# Supplementary Note: Stepwise Swaps in an Antibody Fv Against a Bacterial Methyltransferase

The target was a bacterial class I SAM-dependent methyltransferase, an enzyme of the family that transfers methyl groups from S-adenosylmethionine; the sequence used may be a single domain of it. The binder was an antibody Fv, a paired VH and VL. Swaps were tried in rounds, each on the best design so far.

Target sequence: MMRRCPLCNTPKPALYHQDRRRDYYQCATCALVFVPAEQHLDARQEKAEYDQHQNSPHDTGYRRFLGRLFAPLVAKLPQDSHGLDFGCGPGPTLSVMFEEAGFAMAVYDIFYAPDVEVLNRQYDFITATEVLEHLARPGEELSQLVEKLVPGGYLGVMTKRVSTPEAFARWHYINDPTHVCFFSEATFCWIAERWDMAVEFPAADVVLLRR

Starting binder: VH: EVQLVQSGPELKKPGASVKVSCKASGYTFTDHAMNWVRQAPGQGLEWMGWIDVRYRITTYADDFKGRFVFSLDTSVSTAYLQISSLKAEDTAVYYCERGVFTGNWGQGTLVTVSS VL: DIQVTQSPSSLSASVGDRVTITCITSTDDPVVFNWYQQKPGKVPKLLISGTSKLQPGVPSRFSGSGSGTDFTLTISSLQPEDVATYYCLQFLAGSFTFGQGTKVEIK

Backbone model:
């Protein structure tokens, strides 16, 4: 079976990097770097990795980290905006920060908050912090997220971005076995064009996409 | 229409306690945090802290840790501020505010502490 | 320990003057500022949220701007009804800090 990019479906990605654990391919069209599906953890293994993270809404360091997305996004939002914290994890923190600011929030996480009813409505904004790198099929997931945005709505993303192949090879970010997709600025520009969105890069690990 | 209606003024002696209420209407109470703000006579605004209604998480500003307690009764959409061991310097107007981006303030509750 | 310094503490200006009030934060972290107007005996009124977003019903002579550590509220042409005390509020995730206030008067 021919290997295809999980974001844009372009066939025949080139080998980009290889380490002792996994292979990494790069799409020639959207520049996504990804791990082949046969090398992904299964759901039980994946959850076991996430359970080792004990984030809390009381952790000031974690709140400061999330502030890199929170501050530029909140400045864009209309009064009384409703948001979805997609992939909120075991200790929802970003949704608490938005509620503190006066925004209504829903949360979703396939492992820790699996109420699919929240996915059956539209939102003024959606956040995905440290989520995109875990998606086995980011093209399908992004298409569904964009459909849940109202016109003019924002998708706020936190994920570290690919730079050079040399930096990638030494990058601690690839050592996490749950990280299977790695996005560059070029990849987000492709996403913006594909779904007819405006894109901004307020910080090195923050992307704002507006429908 | 969003409304935050606070309890009436209080006159207390030092050492007493007071409980200020803030009844919310016109929105889904669990969708927003409730902030508390103090203003002593002739002074500026001081953020006291907030309570997240959905998750029941509280944060107090450093100067308000200890004698000041935020609480909720979601069955009547009401937030409370309790102040124990009242001191003369607690004399102030106390405001509730729905989330800092909303502009929805209660009318204020004057608490006067005098011997 | 994050400090917000609001200046000036008071000012006096003529009707029609441009007025600028500044808040400076001690943090390098990303922050946004809200701006409030308070008239004597009244509850505070939110004018600007998220650094620059003008609230509904607020006259367009009010504007907010800034980035990094320096944030400003500007009144492009001061009017008699603008006599009030103005406060900034720094909104950093998990922490809110009011500025000290600026009393604005007409000459």
């Amino acid at each position: 079976m021919m290997r295809r990019c999980p974001l844009c479906n372009t066939p025949k990605p080139a080998l980009y990097h290889q380490d002792r654990r996994r292979d990494y391919y790069q799409c020639a069209t959207c520049a996504l770097v990804f791990v082949p599906a046969e090398q992904h953890l299964d759901a039980r293994q994946e959850k076991a990795e996430y359970d080792q993270h004990q984030n809390s809404p009381h952790d000031t360091g974690y709140r400061r980290f999330l502030g890199r997305l929170f501050a530029p996004l909140v400045a864009k939002l209309p009064q009384d905006s409703h948001g979805l914290d997609f992939g909120c994890g075991p200790g929802p923190t970003l949704s608490v920060m938005f509620e503190e600011a006066g925004f209504a929030m829903a949360v979703y996480d396939i492992f820790y908050a699996p109420d699919v009813e929240v996915l059956n409505r539209q939102y003024d904004f959606i956040t995905a912090t440290e989520v995109l790198e875990h998606l086995a099929r980011p093209g399908e997931e992004l298409s569904q997220l964009v459909e849940k945005l109202v016109p003019g709505g924002y998708l706020g993303v936190m994920t570290k971005r690919v730079s050079t192949p040399e930096a990638f090879a030494r990058w601690h970010y690839i050592n996490d076995p749950t990280h299977v997709c790695f996005f560059s600025e070029a990849t987000f520009c492709w996403i913006a064009e594909r779904w007819d969105m405006a894109v901004e890069f307020p910080a090195a690990d923050v992307v704002l996409l507006r429908r | 229409e969003v409304q935050l209606v606070q309890s009436g003024p209080e006159l207390k002696k030092p050492g007493a306690s007071v409980k200020v209420s803030c009844k919310a209407s016109g929105y889904t109470f669990t969708d927003h945090a409730m902030n508390w703000v103090r203003q002593a006579p002739g002074q500026g605004l001081e953020w006291m802290g907030w309570i997240d209604v959905r998750y029941r998480i509280t944060t107090y500003a450093d100067d308000f840790k200890g004698r000041f307690v935020f609480s909720l009764d979601t069955s009547v959409s009401t937030a409370y501020l309790q102040i124990s061991s009242l001191k003369a310097e607690d004399t102030a107007v106390y405001y509730c505010e729905r989330g800092v981006f909303t502009g929805n303030w209660g009318q204020g509750t004057l608490v006067t502490v005098s011997s | 320990d994050i400090q917000v310094t609001q200046s000036p503490s008071s000012l006096s200006a003529s009707v029609g003057d441009r007025v600028t009030i500044t808040c400076i934060t001690s943090t390098d972290d990303p922050v946004v500022f809200n701006w409030y107007q308070q008239k004597p005996g009244k509850v505070p009124k939110l004018l600007i949220s998220g650094t620059s977003k003008l609230q509904p019903g607020v006259p367009s002579r009010f504007s907010g701007s800034g980035s990094g550590t320096d944030f400003t509220l500007t009144i492009s042409s001061l009017q008699p009804e603008d006599v009030a005390t103005y406060y900034c509020l720094q909104f950093l995730a998990g922490s809110f800090t009011f500025g000290q206030g600026t009393k604005v008067e007409i000459k």

Binder residues carry the prefix H: or L:, and target residues carry none. Numbering runs sequentially along each chain, so it does not follow antibody schemes. All structures and outcomes here were computed, not measured: each swap was judged on a predicted model of the complex and how favorable its interface looked.

The site was built from two helical stretches, Arg63 to Ala75 and Ser95 to Ala101, with neighboring loops and the strand beginning at Ala104. It mixed greasy patches (Phe70, Val74, Met97, Ala101, Phe103) with charge, basic at Arg63, Arg64 and Arg68 and acidic at Asp80, Glu99 and Glu100. In the starting model, the heavy chain covered the acidic stretch, with H:Arg54 salt-bridged to Glu99 and H:Arg98 to Asp80. H:Phe101 sat among Val74, Ala101 and Phe103. The light chain lay over the first helix, where L:Asp29 paired with Arg64 and L:Phe91 rested on Phe70.

## 1. L:Phe91Asp

Next to the starting design, the L:Phe91Asp variant was predicted to bind the target worse, so the start was kept. L:Phe91, in CDR-L3, had stacked its ring against Phe70. The model of the variant was too uncertain to give contacts for Asp91. A likely reason is that a small, charged side chain is a poor partner for a greasy aromatic residue.

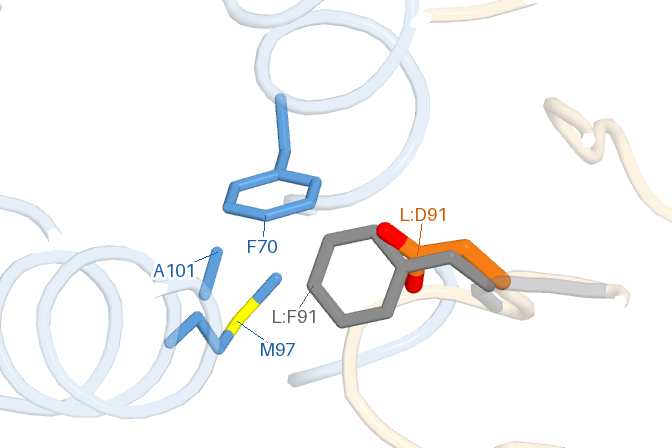
L:Phe91Asp laid onto the earlier design's pose, near Phe70, Met97 and Ala101, with the old side chain in gray, the new one in orange and target residues in blue. In every panel, a dashed line is a polar contact in that particular model; the text goes by what most predictions agree on, which may be fewer bonds.

## 2. H:Gly99Thr

With H:Gly99Thr in the sequence, affinity was predicted to be lower, and the best design so far stayed unchanged. H:Gly99, in CDR-H3, had made only slight contact with Glu100, Ala101 and Gly102. No reliable contacts could be read for Thr99. Glycine has no side chain, so the added bulk may have been hard to fit this close to the target.

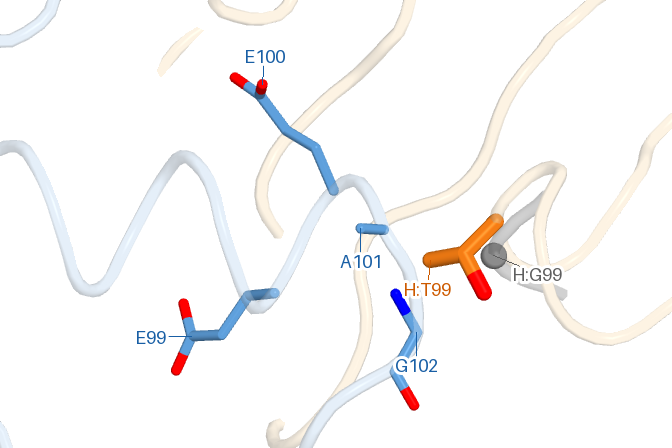
H:Gly99Thr beside Glu99, Glu100, Ala101 and Gly102.

## 3. H:His32Asp

The effect of H:His32Asp on binding, judged against the best design so far, was a predicted reduction, and the swap was dropped. In CDR-H1, the side chain of H:His32 had hydrogen-bonded to the backbone of Gly102. The pose of Asp32 was not settled enough to show whether that bond survived. Its negative charge, placed near the acidic Glu99, plausibly counted against it.

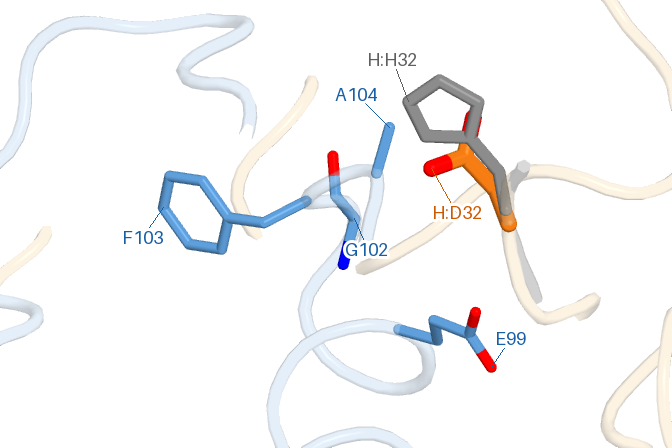
H:His32Asp near Glu99, Gly102, Phe103 and Ala104.

## 4. H:Ile57Leu

The H:Ile57Leu variant's affinity was estimated to be higher than that of the best design so far, and the swap was carried forward. H:Ile57, in CDR-H2, had packed on Pro57 alone; Leu57 reached both Pro57 and His58. Elsewhere, the backbone of L:Ala93 gained a hydrogen bond to Arg63. Leucine is as greasy as isoleucine but differently branched, which may have let it cover more of this loop.

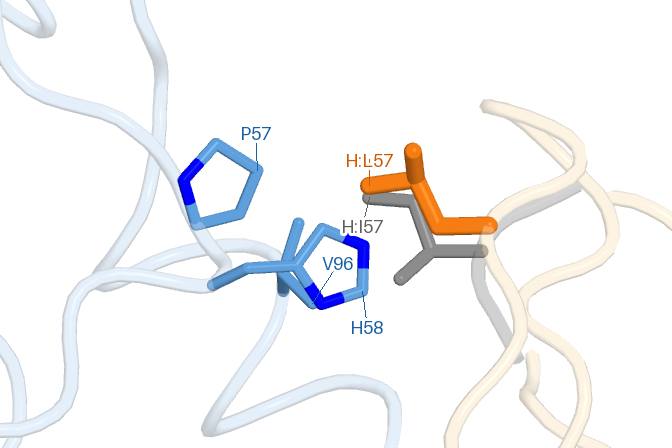
H:Ile57Leu against Pro57, His58 and Val96.

## 5. H:Phe101Ala

When H:Phe101Ala was modeled, the complex was predicted to be destabilized, and H:Phe101 was retained. This CDR-H3 residue had packed on Val74, Ala101 and Phe103, and its backbone had bonded with that of Ala101. The contacts of Ala101 on the binder could not be read with confidence. Alanine's small methyl group probably could not fill the greasy space the ring had occupied.

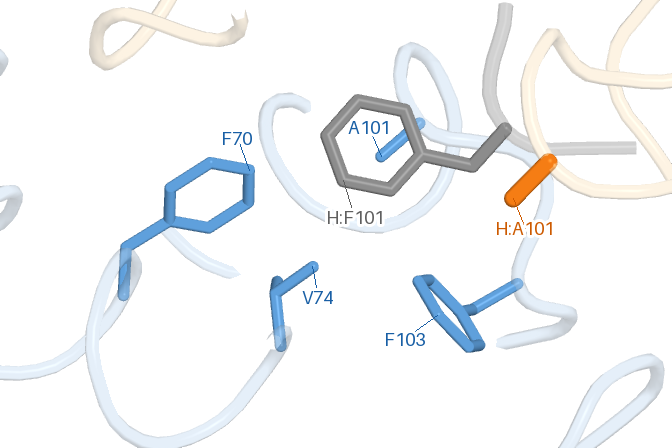
H:Phe101Ala near Phe70, Val74, Ala101 and Phe103.

## 6. H:Asp31Asn + H:Thr58Leu

Next to the best design so far, the H:Asp31Asn + H:Thr58Leu variant was predicted to bind about equally well, and it was not carried forward. H:Asp31, in CDR-H1, had packed on Ala104, and Asn31 did the same. H:Thr58, in CDR-H2, had only grazed His58, and Leu58 did no more. The near-identical contacts fit the neutral result, though each swap's own effect remained unknown.

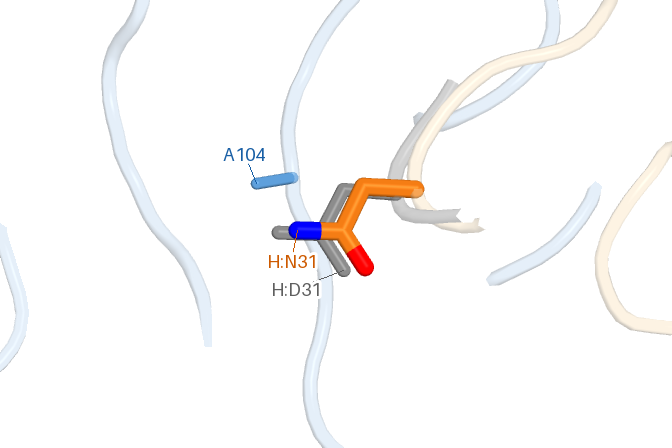
H:Asp31Asn beside Ala104.

## 7. H:Phe101Ala + L:Phe91Leu

With H:Phe101Ala + L:Phe91Leu in the sequence, affinity was predicted to be lower, and both phenylalanines stayed. H:Phe101 had its contacts with Val74, Ala101 and Phe103, while L:Phe91 now touched Met97 as well as Phe70. Neither replacement had a dependable pose. H:Phe101Ala had already been predicted to weaken binding alone, so the share due to Leu91, still greasy but no longer aromatic, could not be told.

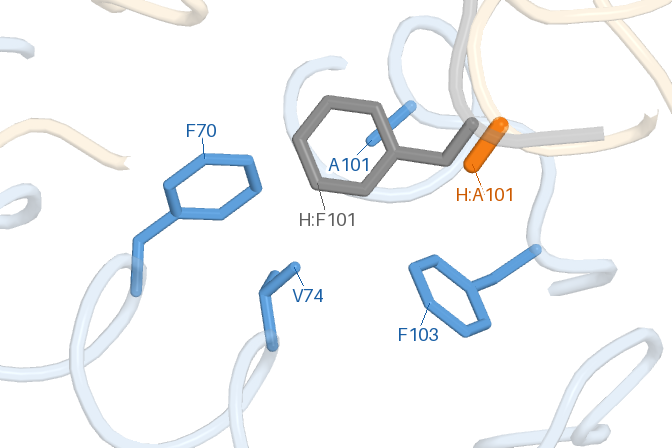
H:Phe101Ala near Phe70, Val74, Ala101 and Phe103.

## 8. H:Leu57Trp + L:Asp29Thr

The effect of H:Leu57Trp + L:Asp29Thr, judged against the best design so far, was a large predicted reduction, and neither swap was kept. H:Leu57 had packed on Pro57 and His58, and L:Asp29, in CDR-L1, had held a salt bridge with Arg64. Neither new residue could be placed reliably. Threonine carries no charge to pair with Arg64, which may have contributed, but the pair was never separated.

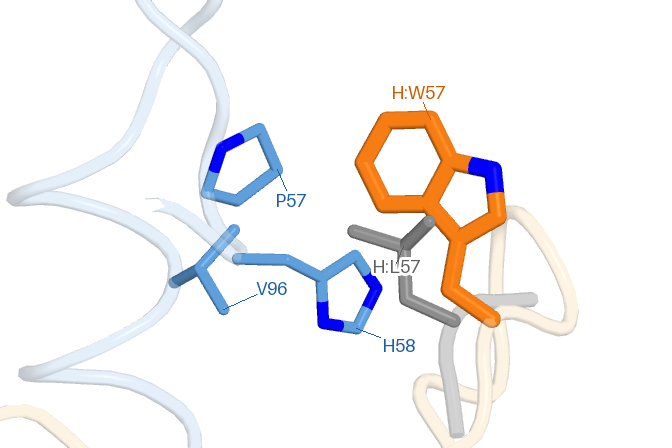
H:Leu57Trp laid onto the earlier design's pose, near Pro57, His58 and Val96.

## 9. H:Asp52Pro + L:Phe91Asn

The H:Asp52Pro + L:Phe91Asn variant's affinity was estimated to be far lower than that of the best design so far, which stood. H:Asp52, in CDR-H2, had sat close to Glu99, a residue of like charge, and L:Phe91 had packed on Phe70 and Met97. The model fixed neither replacement. Polar asparagine is a weak substitute for an aromatic ring on a greasy patch, but the loss could not be divided between the two positions.

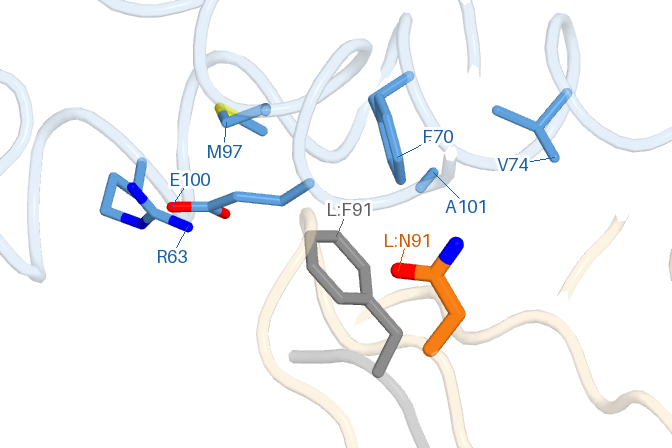
L:Phe91Asn near Arg63, Phe70, Val74, Met97, Glu100 and Ala101.

## 10. H:Asp52Gly

When H:Asp52Gly was modeled, the complex was predicted to be destabilized, so Asp52 remained. Removing the side chain also removed a negative charge from beside Glu99, which might have been expected to help. The pose of Gly52 was too unsure to interpret, and the contacts do not explain why aspartate was preferred.

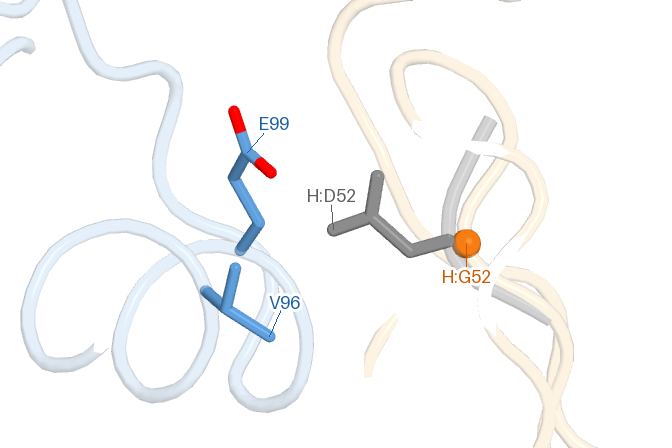
H:Asp52Gly near Val96 and Glu99.

## 11. H:Asp52Leu + L:Lys53Arg

Next to the best design so far, the H:Asp52Leu + L:Lys53Arg variant was predicted to bind worse, and it was set aside. Leu52 packed on Val96 and Glu99. In CDR-L2, the side chain of L:Lys53 had bonded to the backbone of Leu77, and Arg53 bonded to the backbones of both Val74 and Leu77. Meanwhile H:Asp31 lost Ala104, H:Ala33 its backbone bond with Glu99, and H:Tyr55 its packing on Val96. Those losses may have outweighed the gains, but neither swap can be blamed alone.

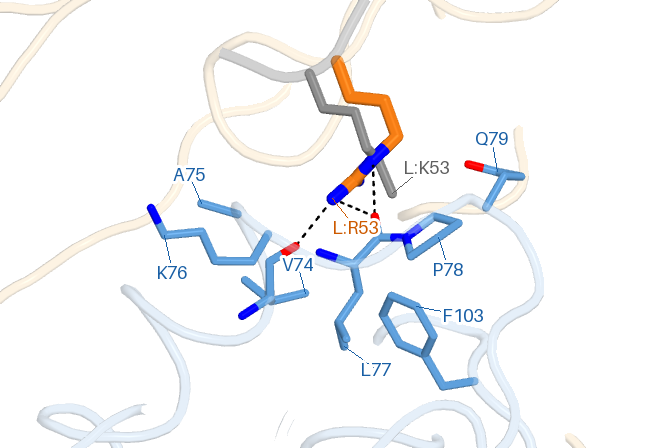
L:Lys53Arg near Val74, Ala75, Lys76, Leu77, Pro78, Gln79 and Phe103.

## 12. H:His32Asn

With H:His32Asn in the sequence, affinity was predicted to be much higher, and the swap was carried forward. The side chain of H:His32 had bonded to the backbone of Gly102 and packed on Gly102 and Phe103. Asn32 kept the bond and the Gly102 contact but gave up Phe103, while H:Arg54 gained packing on Glu99. A small, neutral, polar side chain seems to suit this spot, where it can hold the bond without bringing negative charge near Glu99.

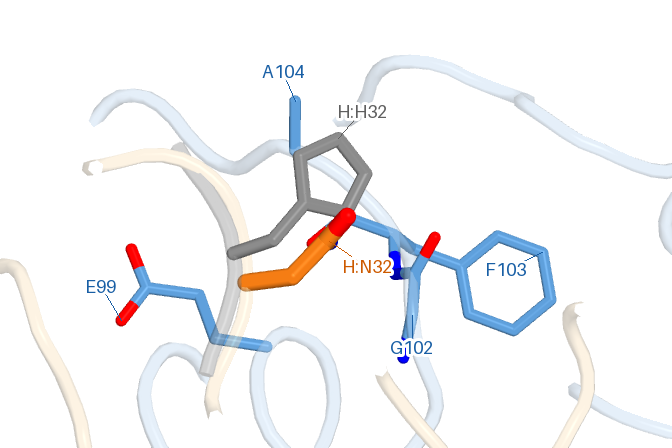
H:His32Asn near Glu99, Gly102, Phe103 and Ala104.

## 13. H:Val100Ala + L:Thr51Asn

The effect of H:Val100Ala + L:Thr51Asn on binding, judged against the best design so far, was a predicted improvement, and both swaps were carried forward. H:Val100, in CDR-H3, had shared a backbone bond with Glu100; Ala100 shared such bonds with Glu100 and Ala101. L:Thr51, in CDR-L2, had no steady target contact, and neither did Asn51, though nearby L:Lys53 gained a bond to the backbone of Val74. The smaller alanine may have allowed a closer backbone approach, but the two swaps were not tested apart.

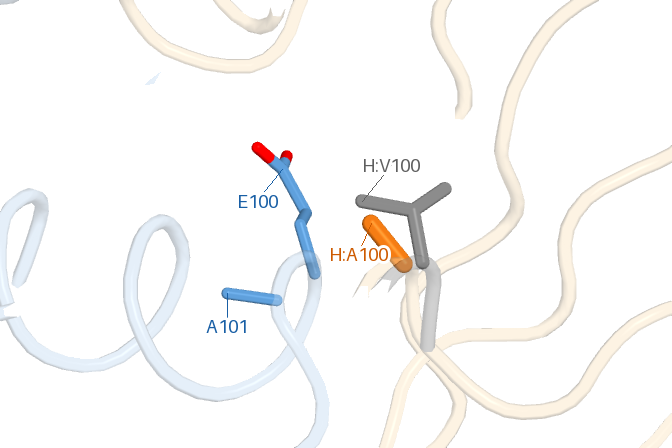
H:Val100Ala beside Glu100 and Ala101.

## 14. H:Asp52Phe + L:Phe91Glu

The H:Asp52Phe + L:Phe91Glu variant's affinity was estimated to be far lower than that of the best design so far, and neither swap was kept. Phe52 packed on Val96 and Glu99, where Asp52 had packed on Val96 alone. L:Phe91 had touched Phe70, Glu100 and Ala101, but Glu91 kept only Phe70. H:Asn32 moved its bond from the backbone of Gly102 to that of Glu99, and H:Asp31 and H:Ala33 lost their contacts with Ala104 and Glu99. A negative charge at L:91, close to Glu100, was probably unfavorable, although this pair alone could not show how much each swap cost.

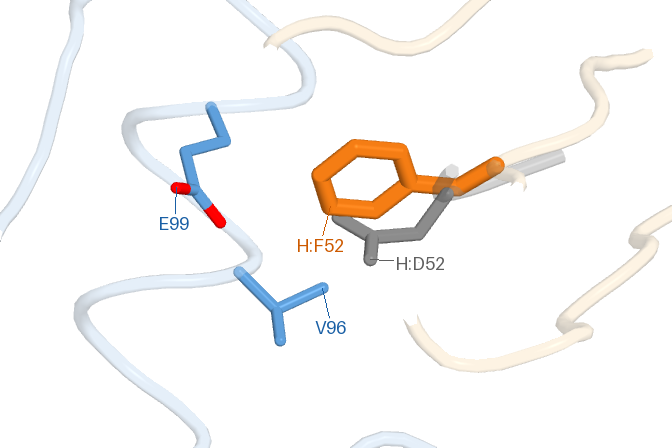
H:Asp52Phe near Val96 and Glu99.

## 15. L:Phe91Glu

When L:Phe91Glu was modeled alone, the complex was predicted to be strongly destabilized, and L:Phe91 stayed. The ring's packing on Phe70, Glu100 and Ala101 was replaced by a side chain with no trustworthy position. The likely reason is again acidic charge set against a greasy patch and Glu100. This swap was therefore enough by itself for a large predicted loss, leaving the part played by Phe52 in the previous round unclear.

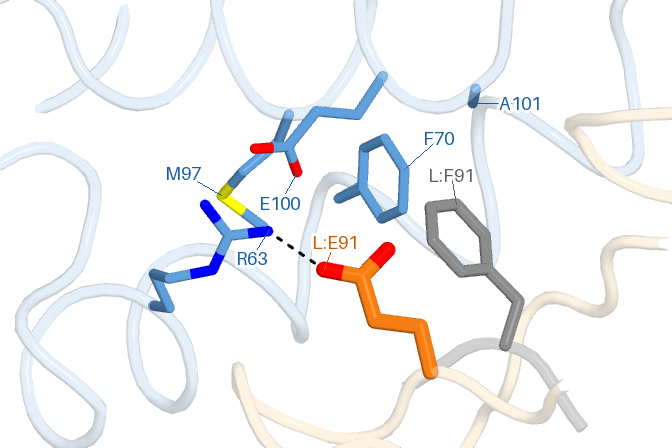
L:Phe91Glu near Arg63, Phe70, Met97, Glu100 and Ala101.

## The final design

The best design overall was the one reached in round 13, carrying H:Ile57Leu, H:His32Asn, H:Val100Ala and L:Thr51Asn. It was predicted to bind far better than the start, with a confidently modeled interface. Whether it binds in reality is unknown.

Final binder: VH: EVQLVQSGPELKKPGASVKVSCKASGYTFTDNAMNWVRQAPGQGLEWMGWIDVRYRLTTYADDFKGRFVFSLDTSVSTAYLQISSLKAEDTAVYYCERGAFTGNWGQGTLVTVSS VL: DIQVTQSPSSLSASVGDRVTITCITSTDDPVVFNWYQQKPGKVPKLLISGNSKLQPGVPSRFSGSGSGTDFTLTISSLQPEDVATYYCLQFLAGSFTFGQGTKVEIK

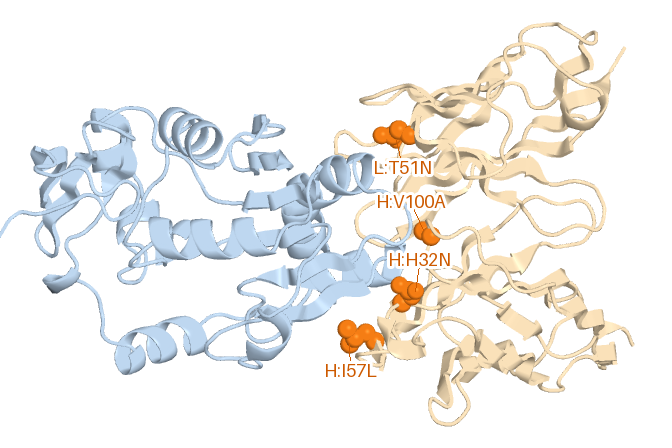
The whole final complex, with the target in pale blue, the binder in pale orange and the side chains that differ from the start as orange spheres.

## What this target wants from a binder

The predictions favor aromatic rings at two positions. H:Phe101 fills the space between Val74, Ala101 and Phe103, and alanine there was predicted to be worse. L:Phe91 covers Phe70 and its surroundings, and either acid alone was predicted to be worse; asparagine and leucine were tried only alongside other swaps, so their verdict is less certain.

At H:32, the predictions favor a neutral polar side chain that can bond to the backbone of Gly102: asparagine over histidine, and histidine over aspartate. At H:57, they favor leucine over isoleucine against Pro57 and His58; tryptophan appeared only in a losing pair. H:Gly99 is best left without a side chain. Alanine at H:100 looks promising, but it was tested only together with L:Thr51Asn.

H:Asp52 calls for caution. Glycine alone was predicted to be worse, and every pair that replaced this aspartate also lost, yet its place beside Glu99 gives no clear reason to keep it. The modeled charge pairs, H:Arg54 with Glu99, H:Arg98 with Asp80 and L:Asp29 with Arg64, look worth preserving, though none was tested by itself. Above all, the predictions advise against adding negative charge near Glu99 and Glu100, or trading the buried rings for small or charged side chains.